Nanobody variants against a Fretibacterium DNA methyltransferase

Target, a DNA methyltransferase from Fretibacterium: MRCRGSGPSSGAERGGFLKEARPTSGRVLSALFNILGSMEGLSFLDLFAGTGRVGLEALNRGAEAVVWVESVRSRAQAIERAVARAPSGETAVLGLEIRRAVAWLRKRERTFDIIFADPPYHEGWGEALLGLRGLSALLAPEGILVVEHSVREPLAIPSEWCLDTGRDYGETRLTFLGSAKKGRTTSSVKEE

Starting nanobody (VHH), numbered sequentially along the chain: DVQLVESGGGLVQPGGSLRLSCAASGFLKLVKVMGWFRQAPGKEREFIGAINRRGGSTYYAVSEKGRFTISRDNSKNTLYLQMNSLRPEDTAVYYCAAQNTGDLPLRESKIVYWGQGTLVTVSS

Predicted complex (target, then binder):
């Protein structure tokens, strides 16, 4: 049980990033997957997919299933084309708005080992994301939500979520969270 | 990243006992199953048994039933293999292994992390 409301120290600031709010840089991408390790056998949800490159990296690292959510049609189609060239695995691109996509996935009882979210800055997602109805139910047991956000826009973490850790990369923070309701399962059986 | 480090190997007489340890470090949250393999000289690596990290349930290769026991200490992220009634044919390099899926039995092709191995020699 590591439910704590704290993050790491801030990184160095670099002024001049006026409307640059969502840098999914190659550095952040590499850092994320260096932490996560092998994706072999895991399911991955790229919730604010954008170009989809985070989910594609998960697929290339062996993810068994990857789902992208991207409401902009041209971006969703670009992801579909990129997926056609990727290694095999269960893939789906949901051209839906976030709330509808979460509801759609919940209705099908889908769960994911990792959910990644890189919401657009300055649109209230720091407050809204972790309160999104049904999001925590999409996590598999021991699943992780990873949020990419500005160090200057801290997340509001409601009680159904537990902070695991945070990592800063310049002005970007990766915050790792677990579901508070999906605590450890008790050990009960011996197997042959 | 995940690292697995075995220890506790060595020379032991037939009929003796030995306990191997596997210390796991790094980002372990996504690792679902850990287990043990061994490789005798000139043979292919063979599965011994596994434990589910979350629930603690164990699964053993049919041939190892009864002599070997897998346990863990979650506070130290350490997996153990207790080996009793050792025989010369148990001489092998013993490997700790980890897998992201809950599938059992472990298949070598699905292992994503391996330790370096620890040598166990059973000889008088």
């Amino acid at each position: 049980m590591r439910c704590r409301g704290s993050g790491p120290s801030s990184g160095a600031e670099r002024g001049g990033f006026l409307k640059e709010a969502r840098p999914t840089s190659g550095r952040v991408l590499s850092a994320l997957f260096n932490i996560l390790g092998s994706m072999e056998g895991l399911s991955f949800l790229d919730l604010f997919a954008g170009t989809g490159r985070v989910g594609l990296e998960a697929l290339n690292r062996g993810a068994e299933a990857v789902v992208w959510v991207e409401s902009v049609r041209s971006r969703a189609q670009a992801i579909e084309r990129a997926v056609a060239r990727a290694p095999s695995g269960e893939t789906a691109v949901l051209g839906l708005e976030i709330r509808r996509a979460v509801a759609w996935l919940r209705k099908r009882e889908r769960t994911f080992d990792i959910i990644f979210a890189d919401p657009p800055y300055h649109e209230g997602w720091g407050e809204a994301l972790l309160g999104l109805r049904g999001l925590s139910a999409l996590l598999a047991p021991e699943g992780i939500l990873v949020v990419e956000h500005s160090v200057r826009e801290p997340l509001a973490i409601p009680s159904e979520w537990c902070l695991d850790t945070g990592r800063d990369y310049g002005e970007t923070r990766l915050t790792f969270l677990g579901s508070a309701k999906k605590g450890r399962t008790t050990s009960s059986v011996k197997e042959e | 990243d995940v690292q697995l480090v075995e220890s506790g190997g060595g020379l032991v007489q037939p009929g003796g006992s030995l306990r191997l340890s596997c210390a796991a470090s790094g980002f372990l949250k996504l690792v679902k199953v850990m287990g043990w393999f061994r490789q005798a000289p000139g043979k292919e690596r063979e599965f011994i048994g596994a434990i589910n990290r979350r629930g603690g349930s164990t699964y053993y290769a049919v041939s190892e039933k009864g002599r070997f026991t897998i346990s863990r200490d979650n506070s130290k992220n350490t997996l153990y293999l207790q080996m009793n009634s050792l025989r010369p044919e148990d001489t092998a390099v013993y490997y700790c292994a980890a897998q992201n899926t809950g599938d059992l039995p472990l298949r070598e092709s699905k292992i994503v992390y391996w330790g370096q191995g620890t040598l166990v020699t059973v000889s008088s």

All structures and effects on binding described here came from computation, not from experiment.

The first mutant, L30V+G56Y, gave a predicted loss against the starting nanobody, which served as the reference. In the binder's CDR1, L30 had rested against a hydrophobic patch formed by target L36, L42, I114 and I144, while G56 in CDR2 had only grazed target V189. The mutant could not be placed reliably on the target. Valine is shorter than leucine and may have fallen short of the patch, but the bulky new tyrosine could also have contributed.

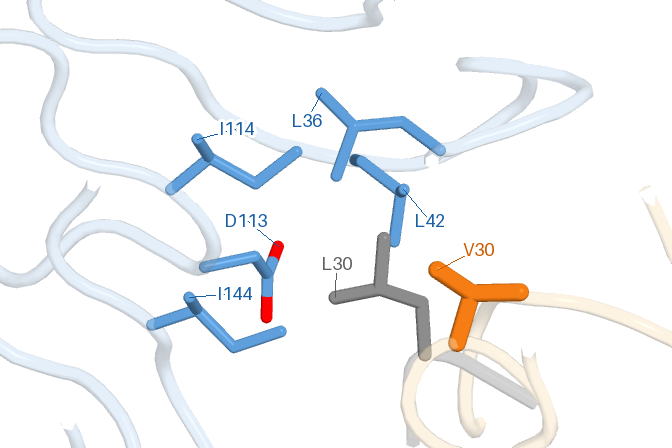
L30V overlaid on the reference pose near target L36, L42, I114 and I144, with the old side chain in gray, the new one in orange and target residues in blue. Only one of the repeated predictions is pictured each time, with dashes for its possible hydrogen bonds; the discussion ignores those that don't recur across predictions.

T58K+Y113N was predicted to be harmful. Binder T58 in CDR2 had made only glancing contact with target K190, E191 and E192, whereas Y113 in CDR3 had formed a hydrogen bond to the backbone of target S38. No clear binding mode emerged for the mutant. Asparagine can form hydrogen bonds but has much less reach than tyrosine, a plausible cause that this pair of mutations could not isolate.

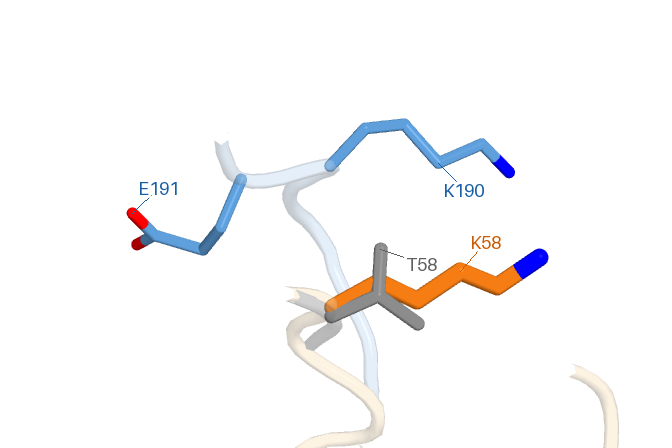
T58K overlaid on the reference pose, beside target K190 and E191.

With K32Y, the modelled interface deteriorated. Binder K32, in CDR1, had formed a salt bridge with D113 in a target loop. Tyrosine put a neutral aromatic ring in place of a flexible, positively charged chain, and the nanobody's position on the target became uncertain.

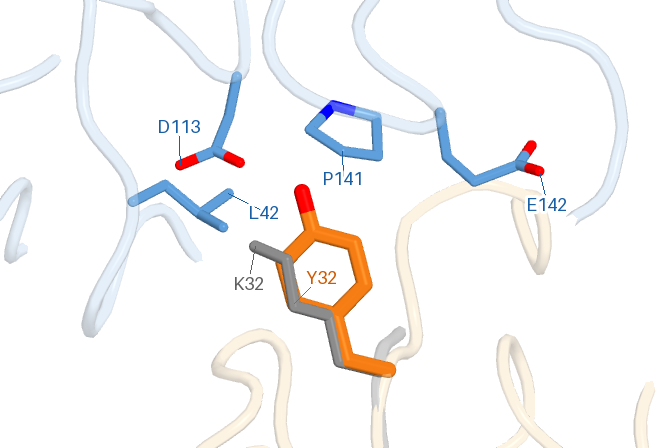
K32Y superimposed on the reference pose, with target L42, D113, P141 and E142.

K32N also had a negative predicted effect. Asparagine is small and polar, yet it offered no charge to pair with target D113, and the complex was again poorly defined. This suggested that bulk alone had not been the trouble with tyrosine.

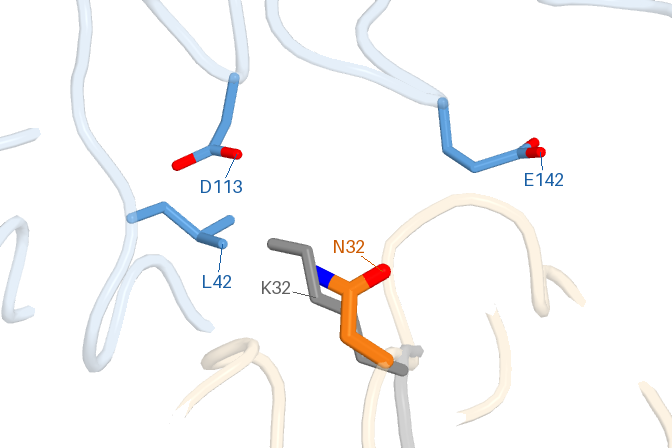
K32N near target L42, D113 and E142.

For K32H, the result was a predicted loss, with no dependable model of the complex. Histidine is shorter than lysine and mostly uncharged at neutral pH. The simplest reading of all three replacements was that target D113 favored a positive charge on a side chain long enough to reach it. The reference kept K32.

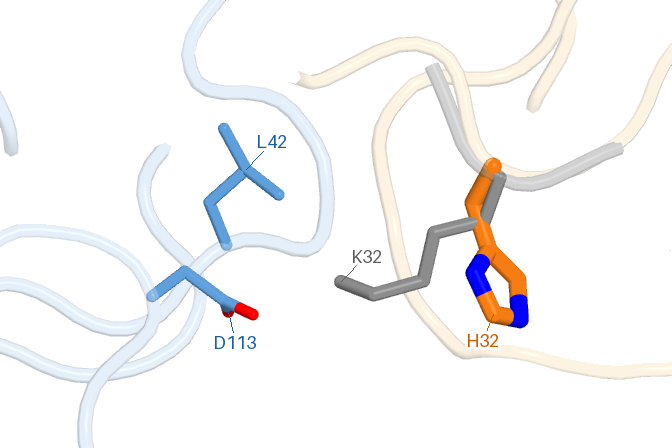
K32H overlaid on the reference pose, next to target L42 and D113.

N100R was predicted to be harmful. In CDR3, N100 had hydrogen-bonded to the backbone of target S38 and E40 while lying against target L42. With arginine there, the nanobody had no settled placement. Hydrogen bonds to a backbone demand particular distances and angles, so the compact amide probably fitted this target loop in a way that a long, charged side chain could not.

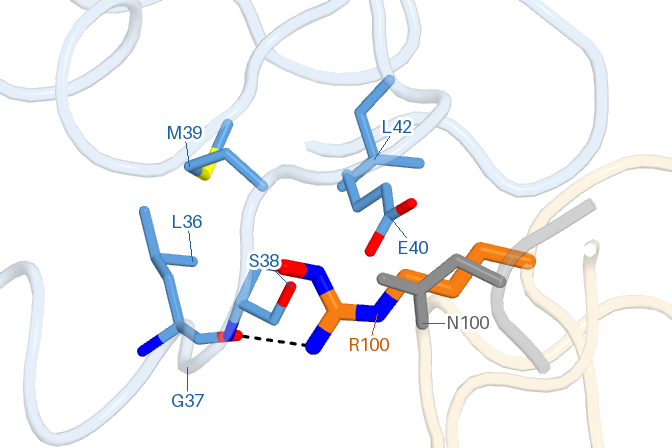
N100R with target L36, G37, S38, M39, E40 and L42.

The modelled interface deteriorated with L30N. Asparagine is close to leucine in size, but it would have presented a polar amide to target L36, L42, I114 and I144, and no trustworthy arrangement was found. Burying an amide without hydrogen-bond partners is costly, which may explain the result.

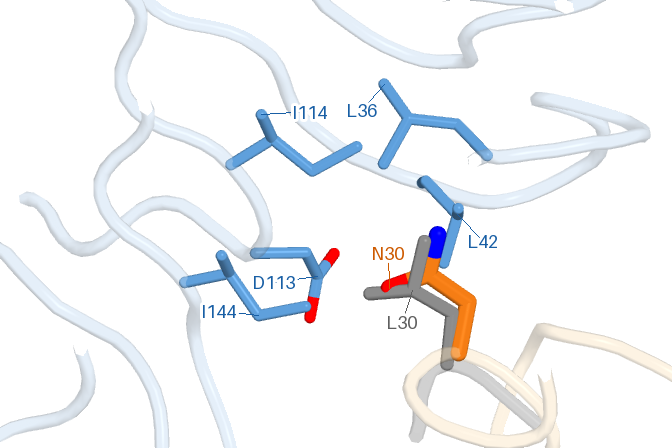
L30N superimposed on the reference pose, among target L36, L42, D113, I114 and I144.

L30S likewise produced a predicted loss and left the binding mode unresolved. Serine is both small and polar, so it had little to offer the patch that leucine had covered. Together with the valine and asparagine mutants, it suggested that binder position 30 needed both hydrophobic character and sufficient length. The starting nanobody remained the reference.

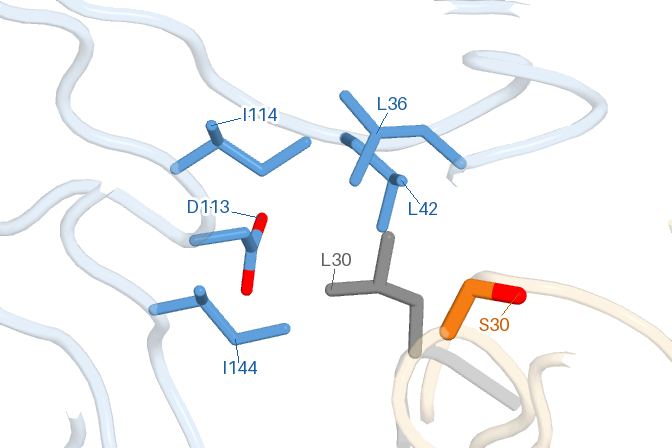
L30S overlaid on the reference pose, facing target L36, L42, D113, I114 and I144.

K29R gave a predicted gain. In CDR1, K29 had formed a salt bridge with target E142 and leaned on target I144. Arginine lay against both of those residues, hydrogen-bonded to the backbone of target E142 and G143, and made its salt bridge with target D164 instead. Its broad guanidinium group keeps the positive charge while donating hydrogen bonds in several directions, which probably let it engage the loop and the nearby strand together. That apparently outweighed the contacts lost between binder F27 and target I144, and between binder L30 and target L36. This mutant became the reference.

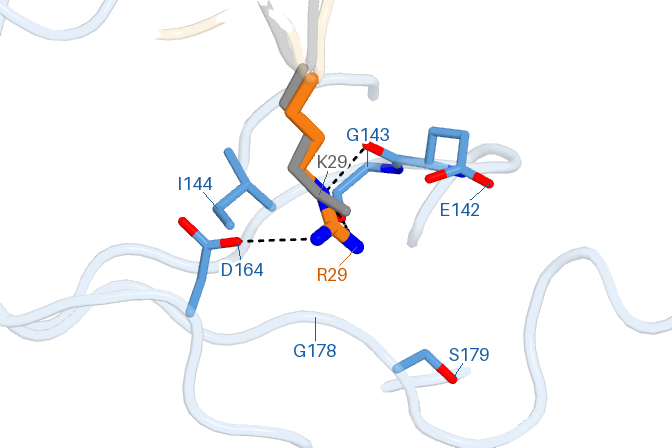
K29R with target E142, G143, I144, D164, G178 and S179.

On that background, V112H caused a large predicted loss. V112 in CDR3 had sat against target S38 and E40, on the same loop that binder N100 and Y113 held by its backbone. The mutant could not be positioned with any certainty. A larger, more polar ring may have crowded this closely fitted spot and disturbed the neighboring hydrogen bonds.

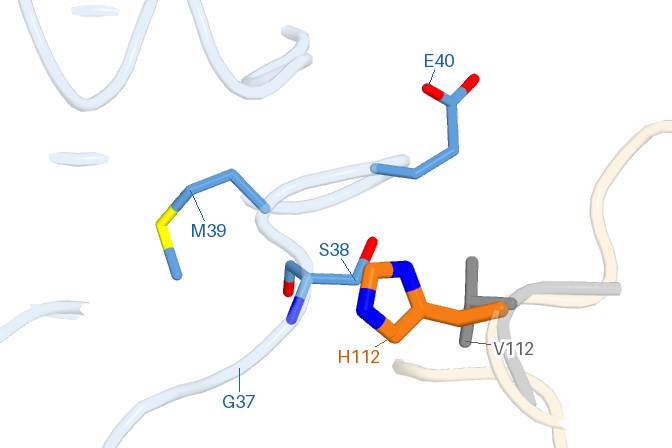
V112H overlaid on the reference pose, along target G37, S38, M39 and E40.

G102S+L106M was predicted to be helpful. Neither CDR3 position touched the target consistently before or after mutation, although binder L30 picked up a contact with target D113. The contacts did not clearly explain the gain. Serine is less flexible than glycine and might have steadied the loop, but neither mutation was tested alone. Both joined K29R in the reference.

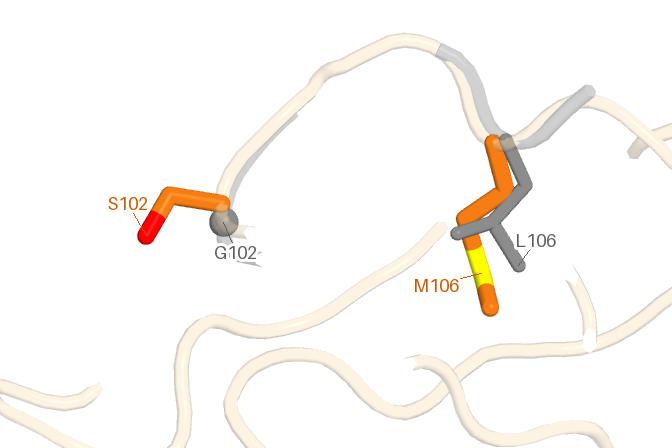
G102S+L106M, with no target residue near enough to be drawn.

With G55D, the modelled interface improved. This CDR2 position had no persistent target contact as either glycine or aspartate. Elsewhere, a backbone-to-backbone hydrogen bond between binder D1 and target N34, also seen in the starting complex, was regained. Any benefit may have been indirect, through loop shape or overall charge, since no direct contact accounted for it. G55D was carried forward.

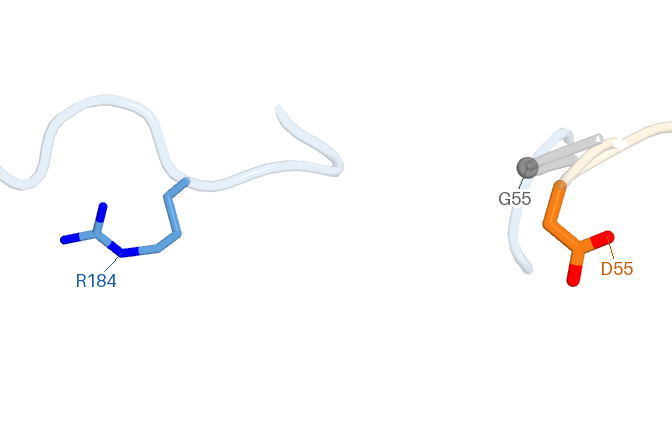
G55D shown with target R184.

Y113N, this time alone, had a strongly negative predicted effect. It removed the tyrosine that had hydrogen-bonded to the backbone of target S38, and no convincing complex remained. The mutation was therefore damaging in the model even without T58K, probably because the short amide could not span the distance covered by the ring and its hydroxyl.

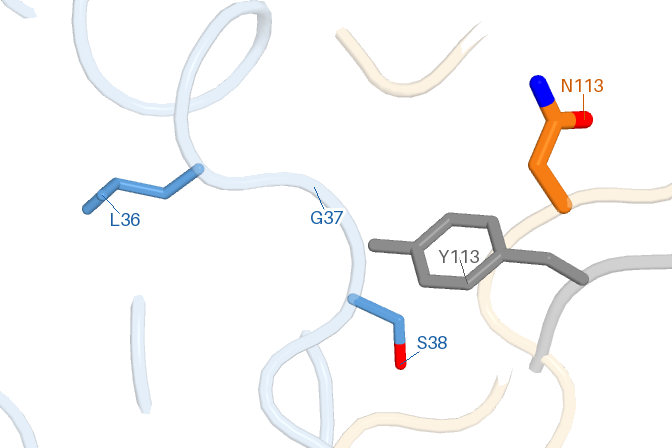
Y113N near target L36, G37 and S38.

The modelled interface deteriorated sharply with L30Y+N100Y. In the reference, binder L30 had contacted target L42, D113 and I114, and binder N100 had touched the same L42 while bonding to the backbone of target S38 and E40. The mutant's orientation on the target was uncertain. Two large rings may have been too much for the space around L42, although the share of each mutation was unknown.

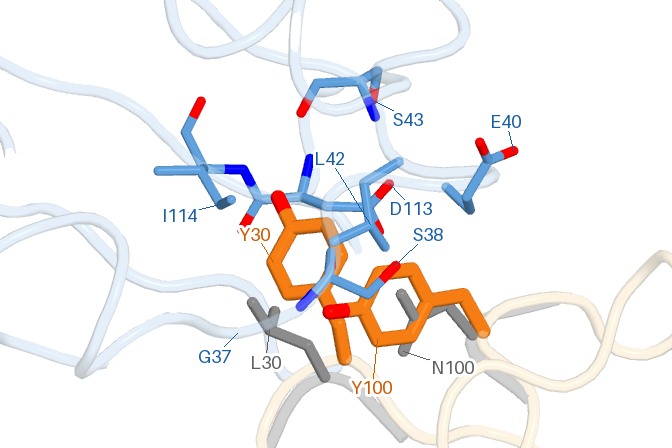
L30Y+N100Y superimposed on the reference pose, near target S38, E40, L42, D113 and I114.

L28I+V31P led to a large predicted loss. Neither CDR1 position had been in stable contact with the target. In the mutant the nanobody shifted, and I28 settled against target I35, I144 and F176, while P31 made no lasting contact. Binder R53 gained a salt bridge with target E142, but binder F27 lost its contacts with target I35 and L36, and binder D1 lost its hydrogen bond to target N34. Proline restricts the backbone and may have reshaped CDR1, though the pair alone could not establish that. The new contacts evidently did not make up for the disruption.

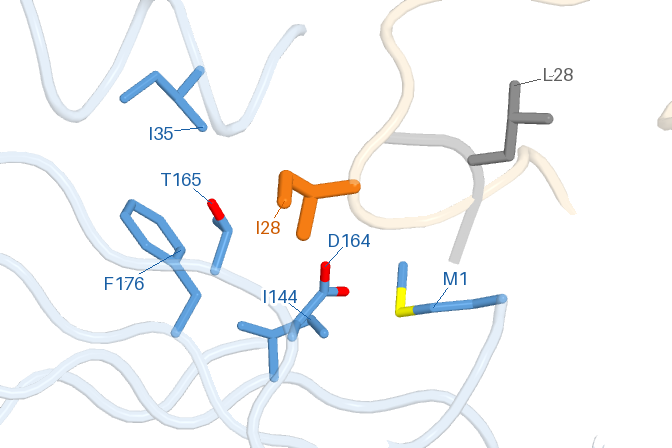
L28I in the double mutant, with the reference binder overlaid on the new pose, near target I35, I144, D164 and F176.

Y113H was predicted to be very harmful, and the mutant had no well-defined place on the target. Histidine retained an aromatic ring and the ability to form hydrogen bonds, but like asparagine it is shorter than tyrosine. Both replacements were consistent with a need for tyrosine's full reach to the backbone of target S38.

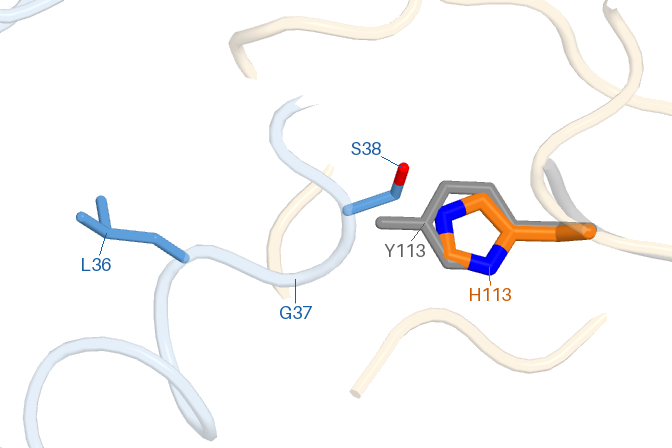
Y113H overlaid on the reference pose, beside target L36, G37 and S38.

L28I on its own had a positive predicted effect and entered the reference. Like the leucine before it, I28 made no consistent contact with the target, so the contacts left the gain unexplained. A side chain branched nearer the backbone may have favored a useful CDR1 shape. The result did imply that the earlier loss with L28I+V31P came from the proline or from the combination.

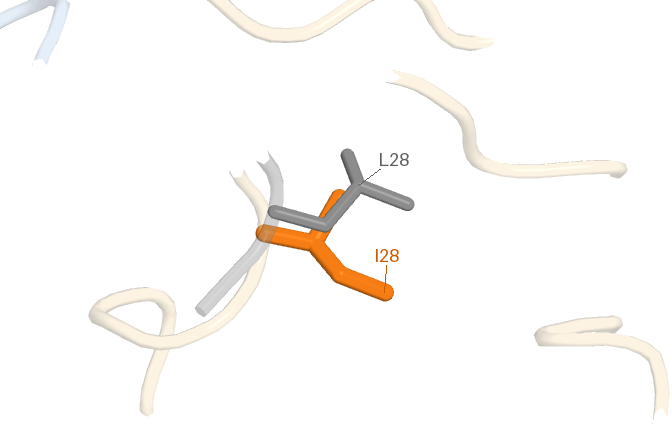
L28I, with no target residue close enough to appear.

The best design overall was L28I+K29R+G55D+G102S+L106M, a large predicted gain over the starting nanobody, with a confidently modelled interface.

Its sequence was: DVQLVESGGGLVQPGGSLRLSCAASGFIRLVKVMGWFRQAPGKEREFIGAINRRDGSTYYAVSEKGRFTISRDNSKNTLYLQMNSLRPEDTAVYYCAAQNTSDLPMRESKIVYWGQGTLVTVSS

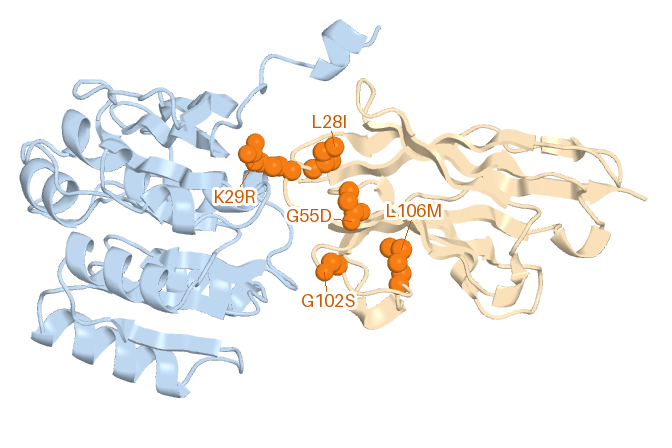
The whole final complex, with the target in pale blue, the binder in pale orange and the side chains that differ from the start as orange spheres.

For this target, the predictions favored a binder whose CDR1 combined hydrophobic packing with positive charge. Aromatic F27 covered target I35, L36, I144 and F176, and aliphatic L30 fitted against target L42, D113 and I114. Beside them, arginine was preferred to lysine at position 29, where it paired with target D164 and bonded to the backbone of target E142 and G143. Lysine was preferred at position 32, opposite target D113.

In CDR3, the predictions favored side chains matched in length to the target loop from S38 to G41: a compact amide at N100, a small hydrophobic group at V112 and the long phenolic side chain of Y113. Binder T101 on target G41, binder R54 on target P141, and the backbone of binder D1 bonded to target N34 and I35 completed the interface, although these positions, like F27, were never varied.

The changes to avoid, according to the models, were small or polar residues at binder position 30, loss of the charge at 32, arginine at 100, histidine at 112 and shorter side chains at 113. Tyrosines at both 30 and 100, and proline at 31 alongside I28, were also disfavored. Apart from K29R, the predicted gains came from keeping the contact residues and adjusting loop positions that had no steady hold on the target.